Nanobody mutations against a bacterial STAS domain-containing protein

The target was a bacterial STAS domain-containing protein: MLKQPPHFVIQEERLYFEGDFTFQTVLHAWRELKKILRKDADKIIFVNFEHVNHIDSACFALLLAYLRERRQHHKLLKFEHIPDKMLALAKVSGIEKILFSA

The starting nanobody, numbered sequentially along the chain, was: QVQLQESGGGLEQPGGSLRLSCATSGVIFSIRLMGWYRQAPGKQRELVATFSSTDSAYYADFVEGRFTISRDNAKNTVYLQMNGLRPEDTAVYYCHARILLRGARPPENYWGQGTQVTVSS

Structure prediction before any mutation:
Amino acid sequence: MLKQPPHFVIQEERLYFEGDFTFQTVLHAWRELKKILRKDADKIIFVNFEHVNHIDSACFALLLAYLRERRQHHKLLKFEHIPDKMLALAKVSGIEKILFSA
Amino acid sequence: QVQLQESGGGLEQPGGSLRLSCATSGVIFSIRLMGWYRQAPGKQRELVATFSSTDSAYYADFVEGRFTISRDNAKNTVYLQMNGLRPEDTAVYYCHARILLRGARPPENYWGQGTQVTVSS
């Protein structure tokens, strides 16, 4: 199984999560996402998951940290192309409304 | 129409160095990710290092600080500086790029032909 690096693409008003967001990659992903928060947070309105490859529950720690830090910017995020696995994991963990109602 | 051209492979001694390069050609709107995978005989292809459109470098754990990925000013060529080579690094190294062509969606994955790196035991 081919691993893909966690990475981000900013295009227009969208932040794309791409690659693997798992326990093994989440620390690197968070360091990069914090840089984006410091530099580009105000222009991002959409978070897009169309090109996410592998995920596990570690991705929710990443998303919760991002949403918490972003509350300082007073803009709502809209989520696009949430993978079925991500929605299923969020539902069984009881955090779907916390993550995707913001 | 898009082509990836690798160069720089070869035979080295343990502890030696090699520098791989990979250049893109063709009509490209943007490169989202570019880097290197490797495949040893009888093993699965594995990630080595990548460089993202946000100037972030990602390395597999086995690299252990020995390899450095970089990109030229035109952003169409990446390099892999491989220091401290070990026999376990023997593999075919493949350039990989995730590229958005002008007028095309979604971005697509492209692979080079591979360049052999051999580190003597």

All structures and effects reported here were computed by prediction rather than measured.

Judged against the starting design, Leu33Phe with Tyr58Phe diminished predicted binding. In CDR1, Phe33 lay against target Pro5 and His7, as leucine had. In CDR2, Phe58 kept target Pro5, Pro6 and His28 and added Thr25. Binder Thr54 gained a hydrogen bond to target Glu32, but framework Leu47 left target Pro5, which may have outweighed the gains.

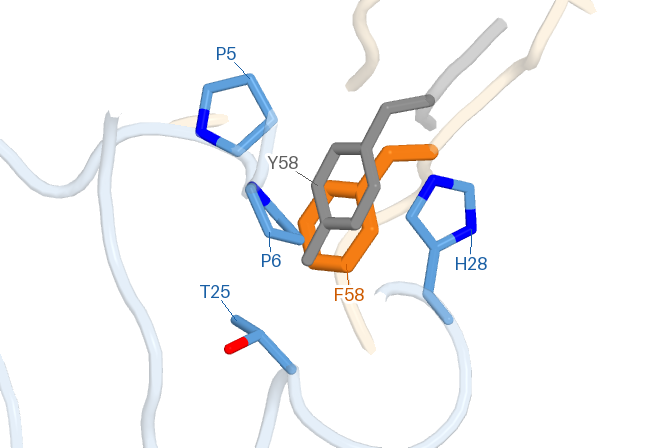
Tyr58Phe near target Pro5, Pro6, Thr25 and His28, with the old side chain gray, the new one orange and target residues blue. The close-ups each come from a single predicted structure, whose polar contacts are dashed; the text goes by what most predictions agree on, which may be fewer bonds.

Arg32Lys with Pro106Ser was predicted to be beneficial and became the baseline. In CDR1, lysine stayed against target Val9 but gave up arginine's hydrogen bond to Gln11 and salt bridge to Glu18. CDR3 position 106 still only grazed target His51. The benefit may have arisen elsewhere: binder Thr54 gained hydrogen bonds to target Glu32 and Lys35, and binder Pro107 met target Val9.

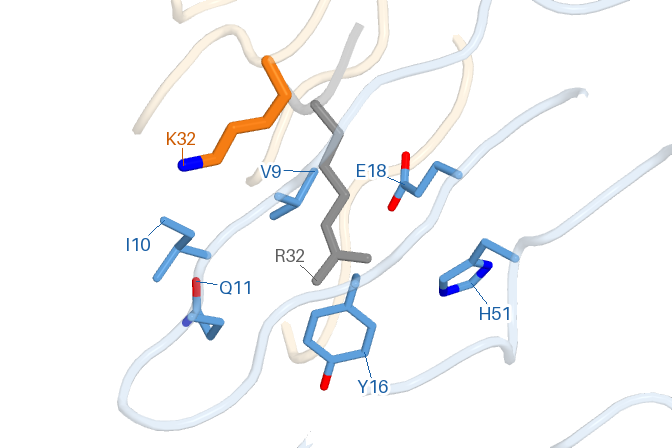
Arg32Lys near target Val9, Gln11 and Glu18.

Relative to that baseline, Lys32His with Arg98Lys strengthened the modelled interaction, and both mutations were carried forward. His32 kept target Val9 and hydrogen-bonded to Glu18. In CDR3, Lys98 preserved the salt bridge to target Glu18 and added packing and a hydrogen bond with Gln4. The pose shifted, with binder Ser53 bonding to the target's Phe8 backbone and binder Pro107 moving to target His51. Neither mutation could be credited alone.

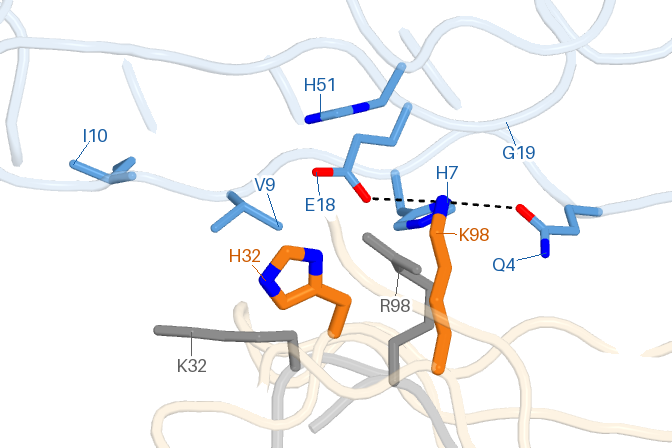
Arg98Lys and Lys32His near target Gln4, Val9 and Glu18.

The predicted affinity of Lys98Tyr with Leu100Arg came out behind the new baseline. Tyr98 rested on target Gln4 and His7, but lost the Gln4 hydrogen bond and, being neutral, the Glu18 salt bridge. A new hydrogen bond from CDR3 Arg100 to target Gln11 apparently did not compensate.

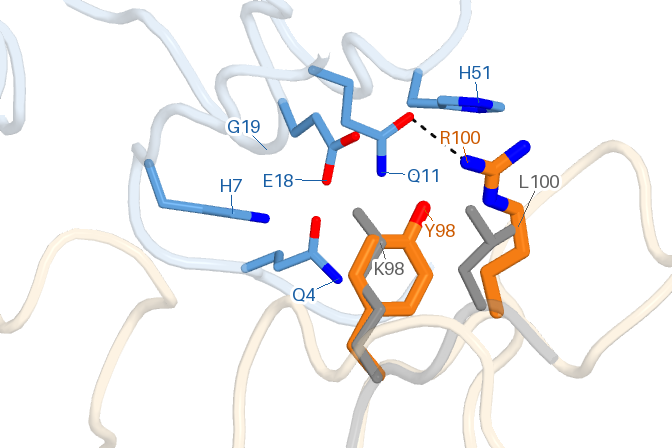
Lys98Tyr and Leu100Arg near target Gln4, His7, Gln11 and Glu18.

Judged against the baseline, Lys98Asn with Ser106Lys reduced computed binding. The short, uncharged asparagine scarcely reached target Gln4 or Glu18, a likely cause, since binder position 106 remained at the fringe of target His51.

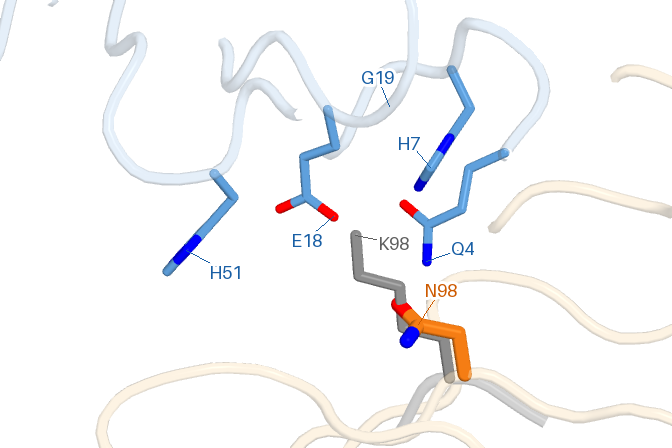
Lys98Asn near target Gln4, His7 and Glu18.

Ser56Arg with Ser106Leu was predicted to be strongly detrimental. In CDR2, Ser56 had hydrogen-bonded to target His28 and Glu32. Arginine formed a salt bridge with Glu32, but lost the His28 bond and pressed against target Arg31, where like charges probably repelled. Binder Leu106 gained packing with target Glu50 and His51.

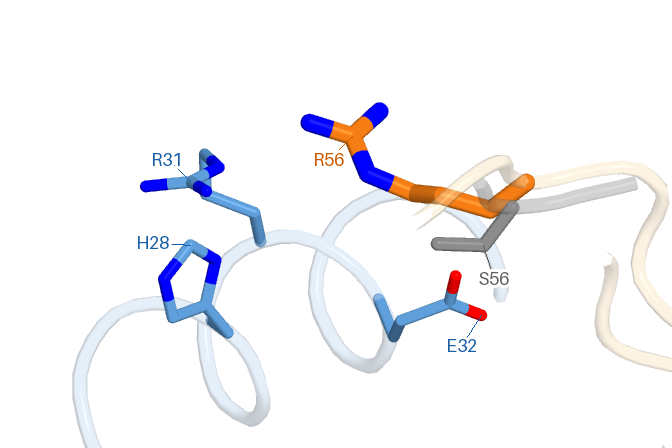
Ser56Arg near target His28, Arg31 and Glu32.

Relative to the baseline, Leu33Lys with Ala57Ser made the predicted interaction far weaker. No reliable pose emerged, so the new contacts were unknown. Leu33 had nestled against target Gln4, Pro5 and His7, whereas CDR2 Ala57 only brushed target His28. Placing a charge in the leucine's packed site may have been costly.

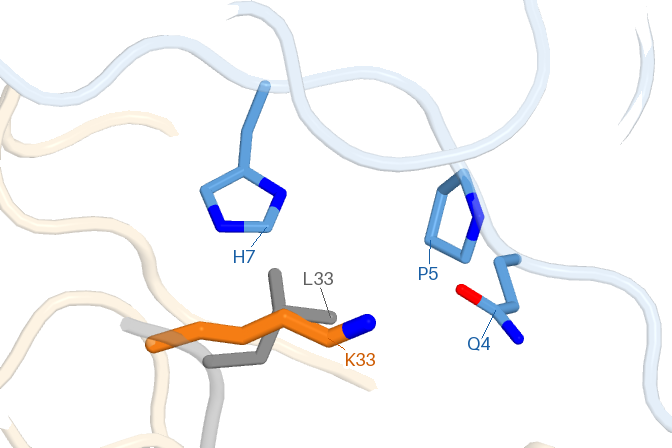
Leu33Lys with target Gln4, Pro5 and His7.

The computed affinity of Ser56Thr with His96Arg came out far behind the baseline. The nanobody could not be placed with confidence. Threonine added a methyl group beside target His28 and Glu32, while arginine put a long, charged side chain in CDR3, where histidine had skimmed target Leu2 and Gln4. This design could not separate their effects.

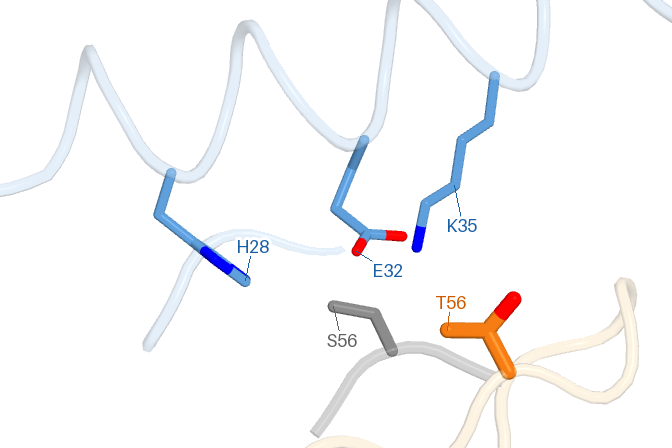
Ser56Thr with target His28, Glu32 and Lys35.

Judged against the baseline, Phe29His with Pro107Val diminished modelled binding. CDR1 position 29 stayed marginal to target Gln11, and Val107 met target His51 as proline had. The cost may have been indirect: binder Leu33 lost its packing with target Gln4, and binder Lys98 and Asn109 their hydrogen bonds to it, although Lys98 gained one to target His7.

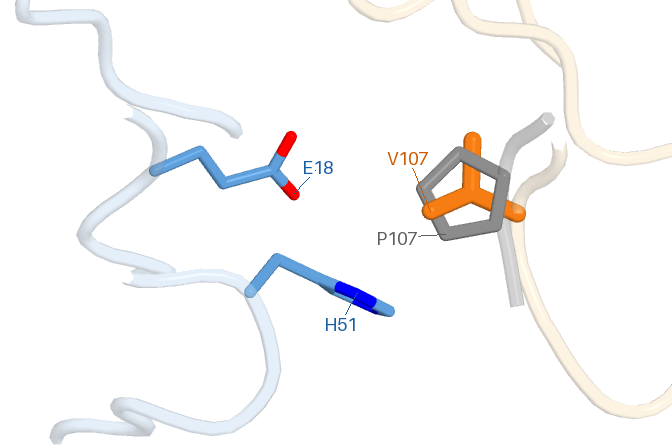
Pro107Val near target Glu18 and His51.

For Phe29Ala with His32Arg, the predicted effect was detrimental. Arg32 kept target Val9 and replaced histidine's hydrogen bond to Glu18 with a salt bridge. However, Ala29 made no consistent target contact, and binder Ser53 lost its bond to the target's Phe8 backbone, suggesting that the altered CDR1 disturbed neighboring CDR2.

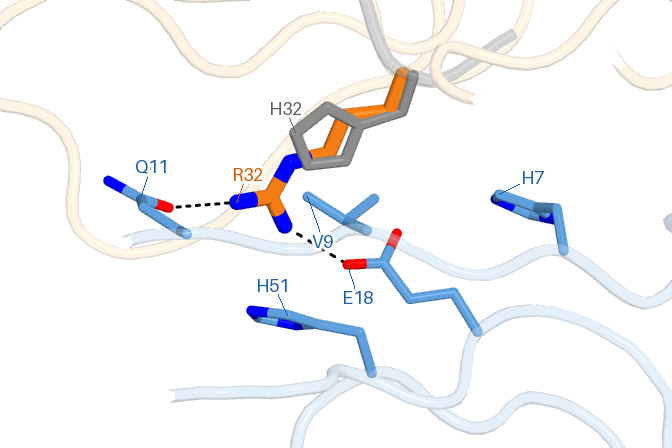
His32Arg near target Val9, Gln11 and Glu18.

Relative to the baseline, Leu33Asn with Ser56Asp made the computed interaction much weaker. The pose was too uncertain to read. Plausibly, polar asparagine suited target Pro5 less than leucine had, and aspartate repelled target Glu32, which had been serine's hydrogen-bond partner.

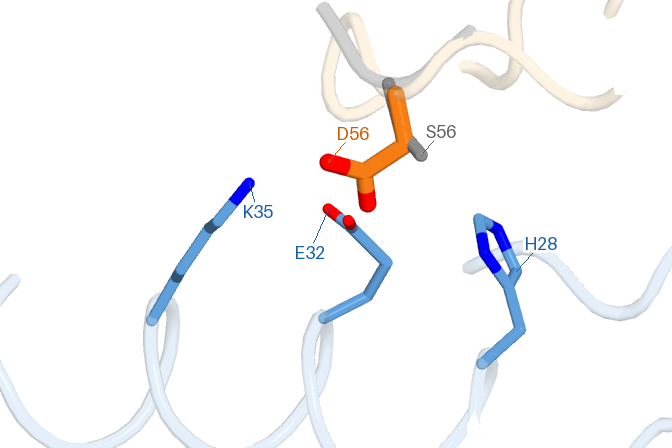
Ser56Asp, laid onto the earlier design's pose, near target His28, Glu32 and Lys35.

The expected affinity of Tyr58Phe with Lys98Ile fell behind the baseline. Phe58 retained the ring's packing with target Pro5, Pro6 and His28. Nonpolar Ile98 still touched target Gln4 but could neither hydrogen-bond to it nor pair with Glu18, which seemed the likelier cost.

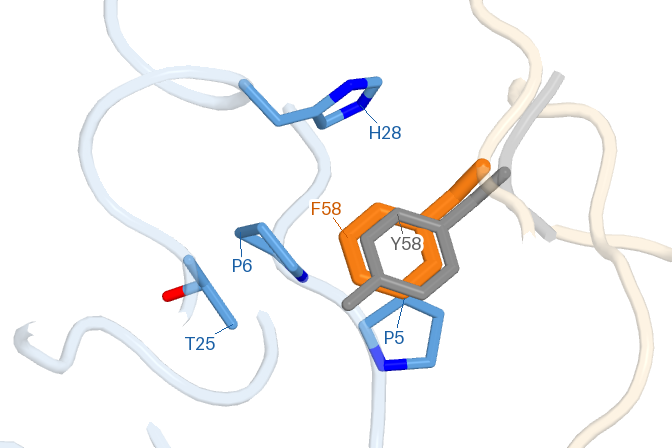
Tyr58Phe near target Pro5, Pro6 and His28.

Judged against the baseline, Ser56Thr with Asn109His left predicted binding about the same, and neither was kept. Thr56 held the hydrogen bond to target Glu32 but not His28. In CDR3, His109 traded a hydrogen bond with target Gln4 for packing. Threonine's apparent tolerance here suggested that His96Arg had driven the earlier large loss.

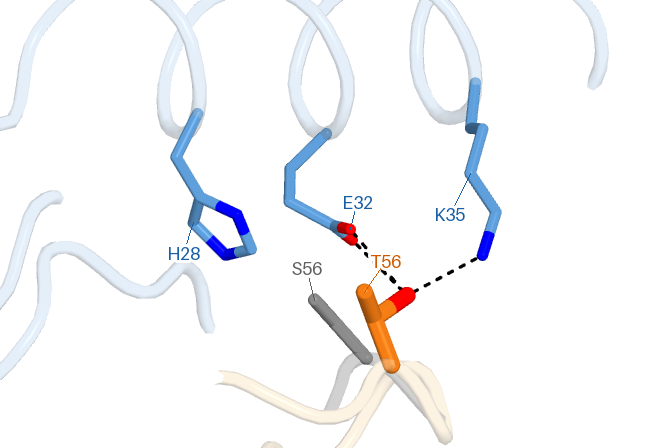
Ser56Thr near target His28, Glu32 and Lys35.

Lys98Thr with Arg105Ala was computed to be detrimental. Thr98 lost the salt bridge to target Glu18 and hardly reached Gln4. CDR3 position 105 was peripheral before and after, so the missing lysine again offered the simpler explanation.

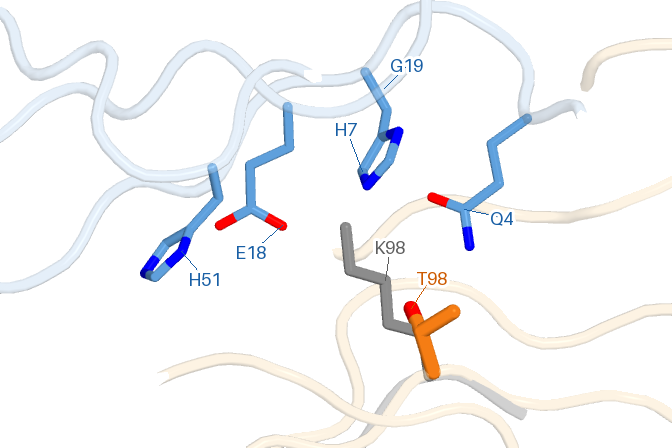
Lys98Thr near target Gln4, His7 and Glu18.

Relative to the baseline, His32Arg with Lys98Phe greatly weakened the modelled interaction. Arg32 took over the salt bridge to target Glu18, and Phe98 lay against target Gln4 and His7, but binder positions 98 and 109 no longer hydrogen-bonded to Gln4. Supplying the charge from CDR1 apparently did not replace what Lys98 had done.

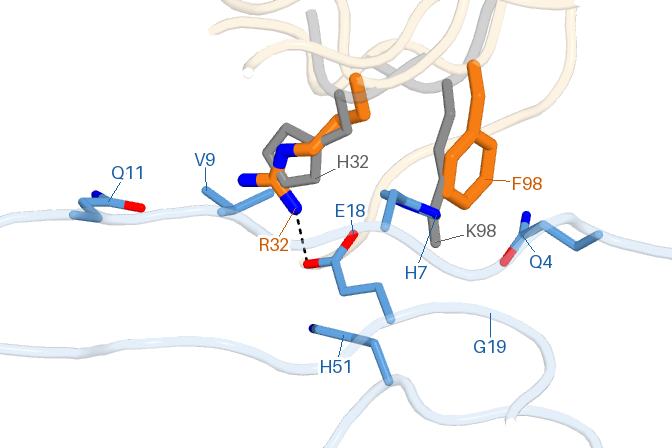
His32Arg and Lys98Phe near target Gln4, His7, Val9 and Glu18.

The predicted affinity of Ser30Asn with Ser53Ile came out far behind the baseline. Ile53 lacked a hydroxyl and lost the bond to the target's Phe8 backbone, while CDR1 Asn30 lost a faint contact with target Gln11. Binder His32 also stopped bonding to target Glu18, and binder Pro107 left target His51. New CDR2 contacts with target Glu32 and Lys35 seemingly could not offset this.

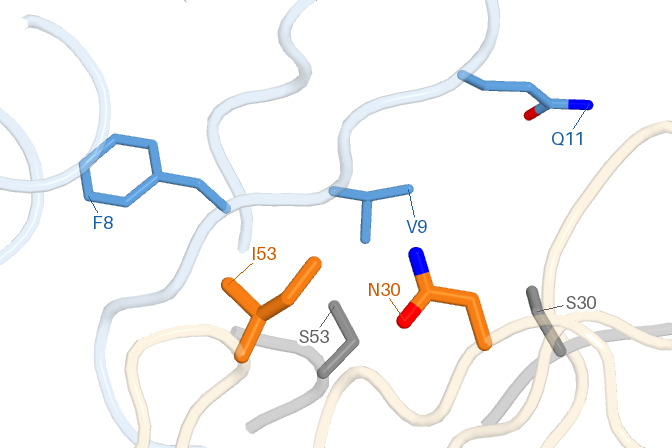
Ser53Ile and Ser30Asn near target Phe8, Val9 and Gln11.

The best design overall carried Arg32His, Arg98Lys and Pro106Ser. It was predicted to bind far better than the start, with moderate confidence in its interface. Its sequence was: QVQLQESGGGLEQPGGSLRLSCATSGVIFSIHLMGWYRQAPGKQRELVATFSSTDSAYYADFVEGRFTISRDNAKNTVYLQMNGLRPEDTAVYYCHAKILLRGARSPENYWGQGTQVTVSS

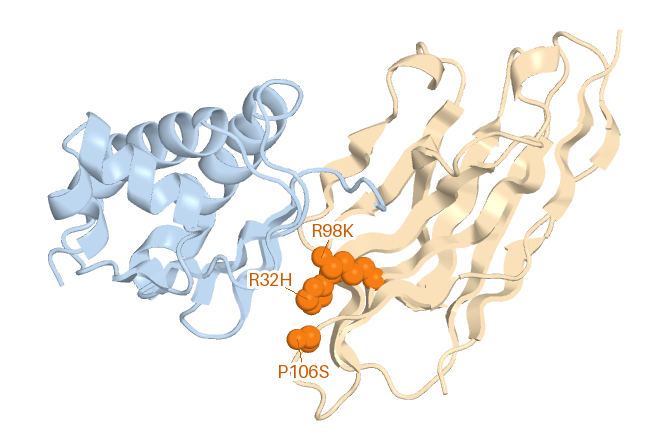
The final complex, with the target pale blue, the binder pale orange and the side chains that differ from the start as orange spheres.

For this target, the predictions favored a long, positive side chain at binder position 98, where lysine reached both target Gln4 and Glu18, together with histidine at 32 against target Val9 and Glu18. They also favored small hydroxyl side chains in CDR2: Ser53 for the target's Phe8 backbone, and serine or perhaps threonine at 56 for target Glu32. Binder Leu33, Leu47, Thr50 and Tyr58 supplied largely nonpolar packing around target Pro5, and binder Pro107 met target His51. The framework aromatics Tyr37 and Trp111 covered target Leu2, though neither was varied.

The predictions disfavored designs with a neutral residue at binder position 98, either charge at 56, isoleucine at 53, arginine at 96, or a polar, charged or aromatic replacement for Leu33. A new salt bridge did not by itself bring a predicted gain. Because mutations came in pairs, each single-position preference remained an inference.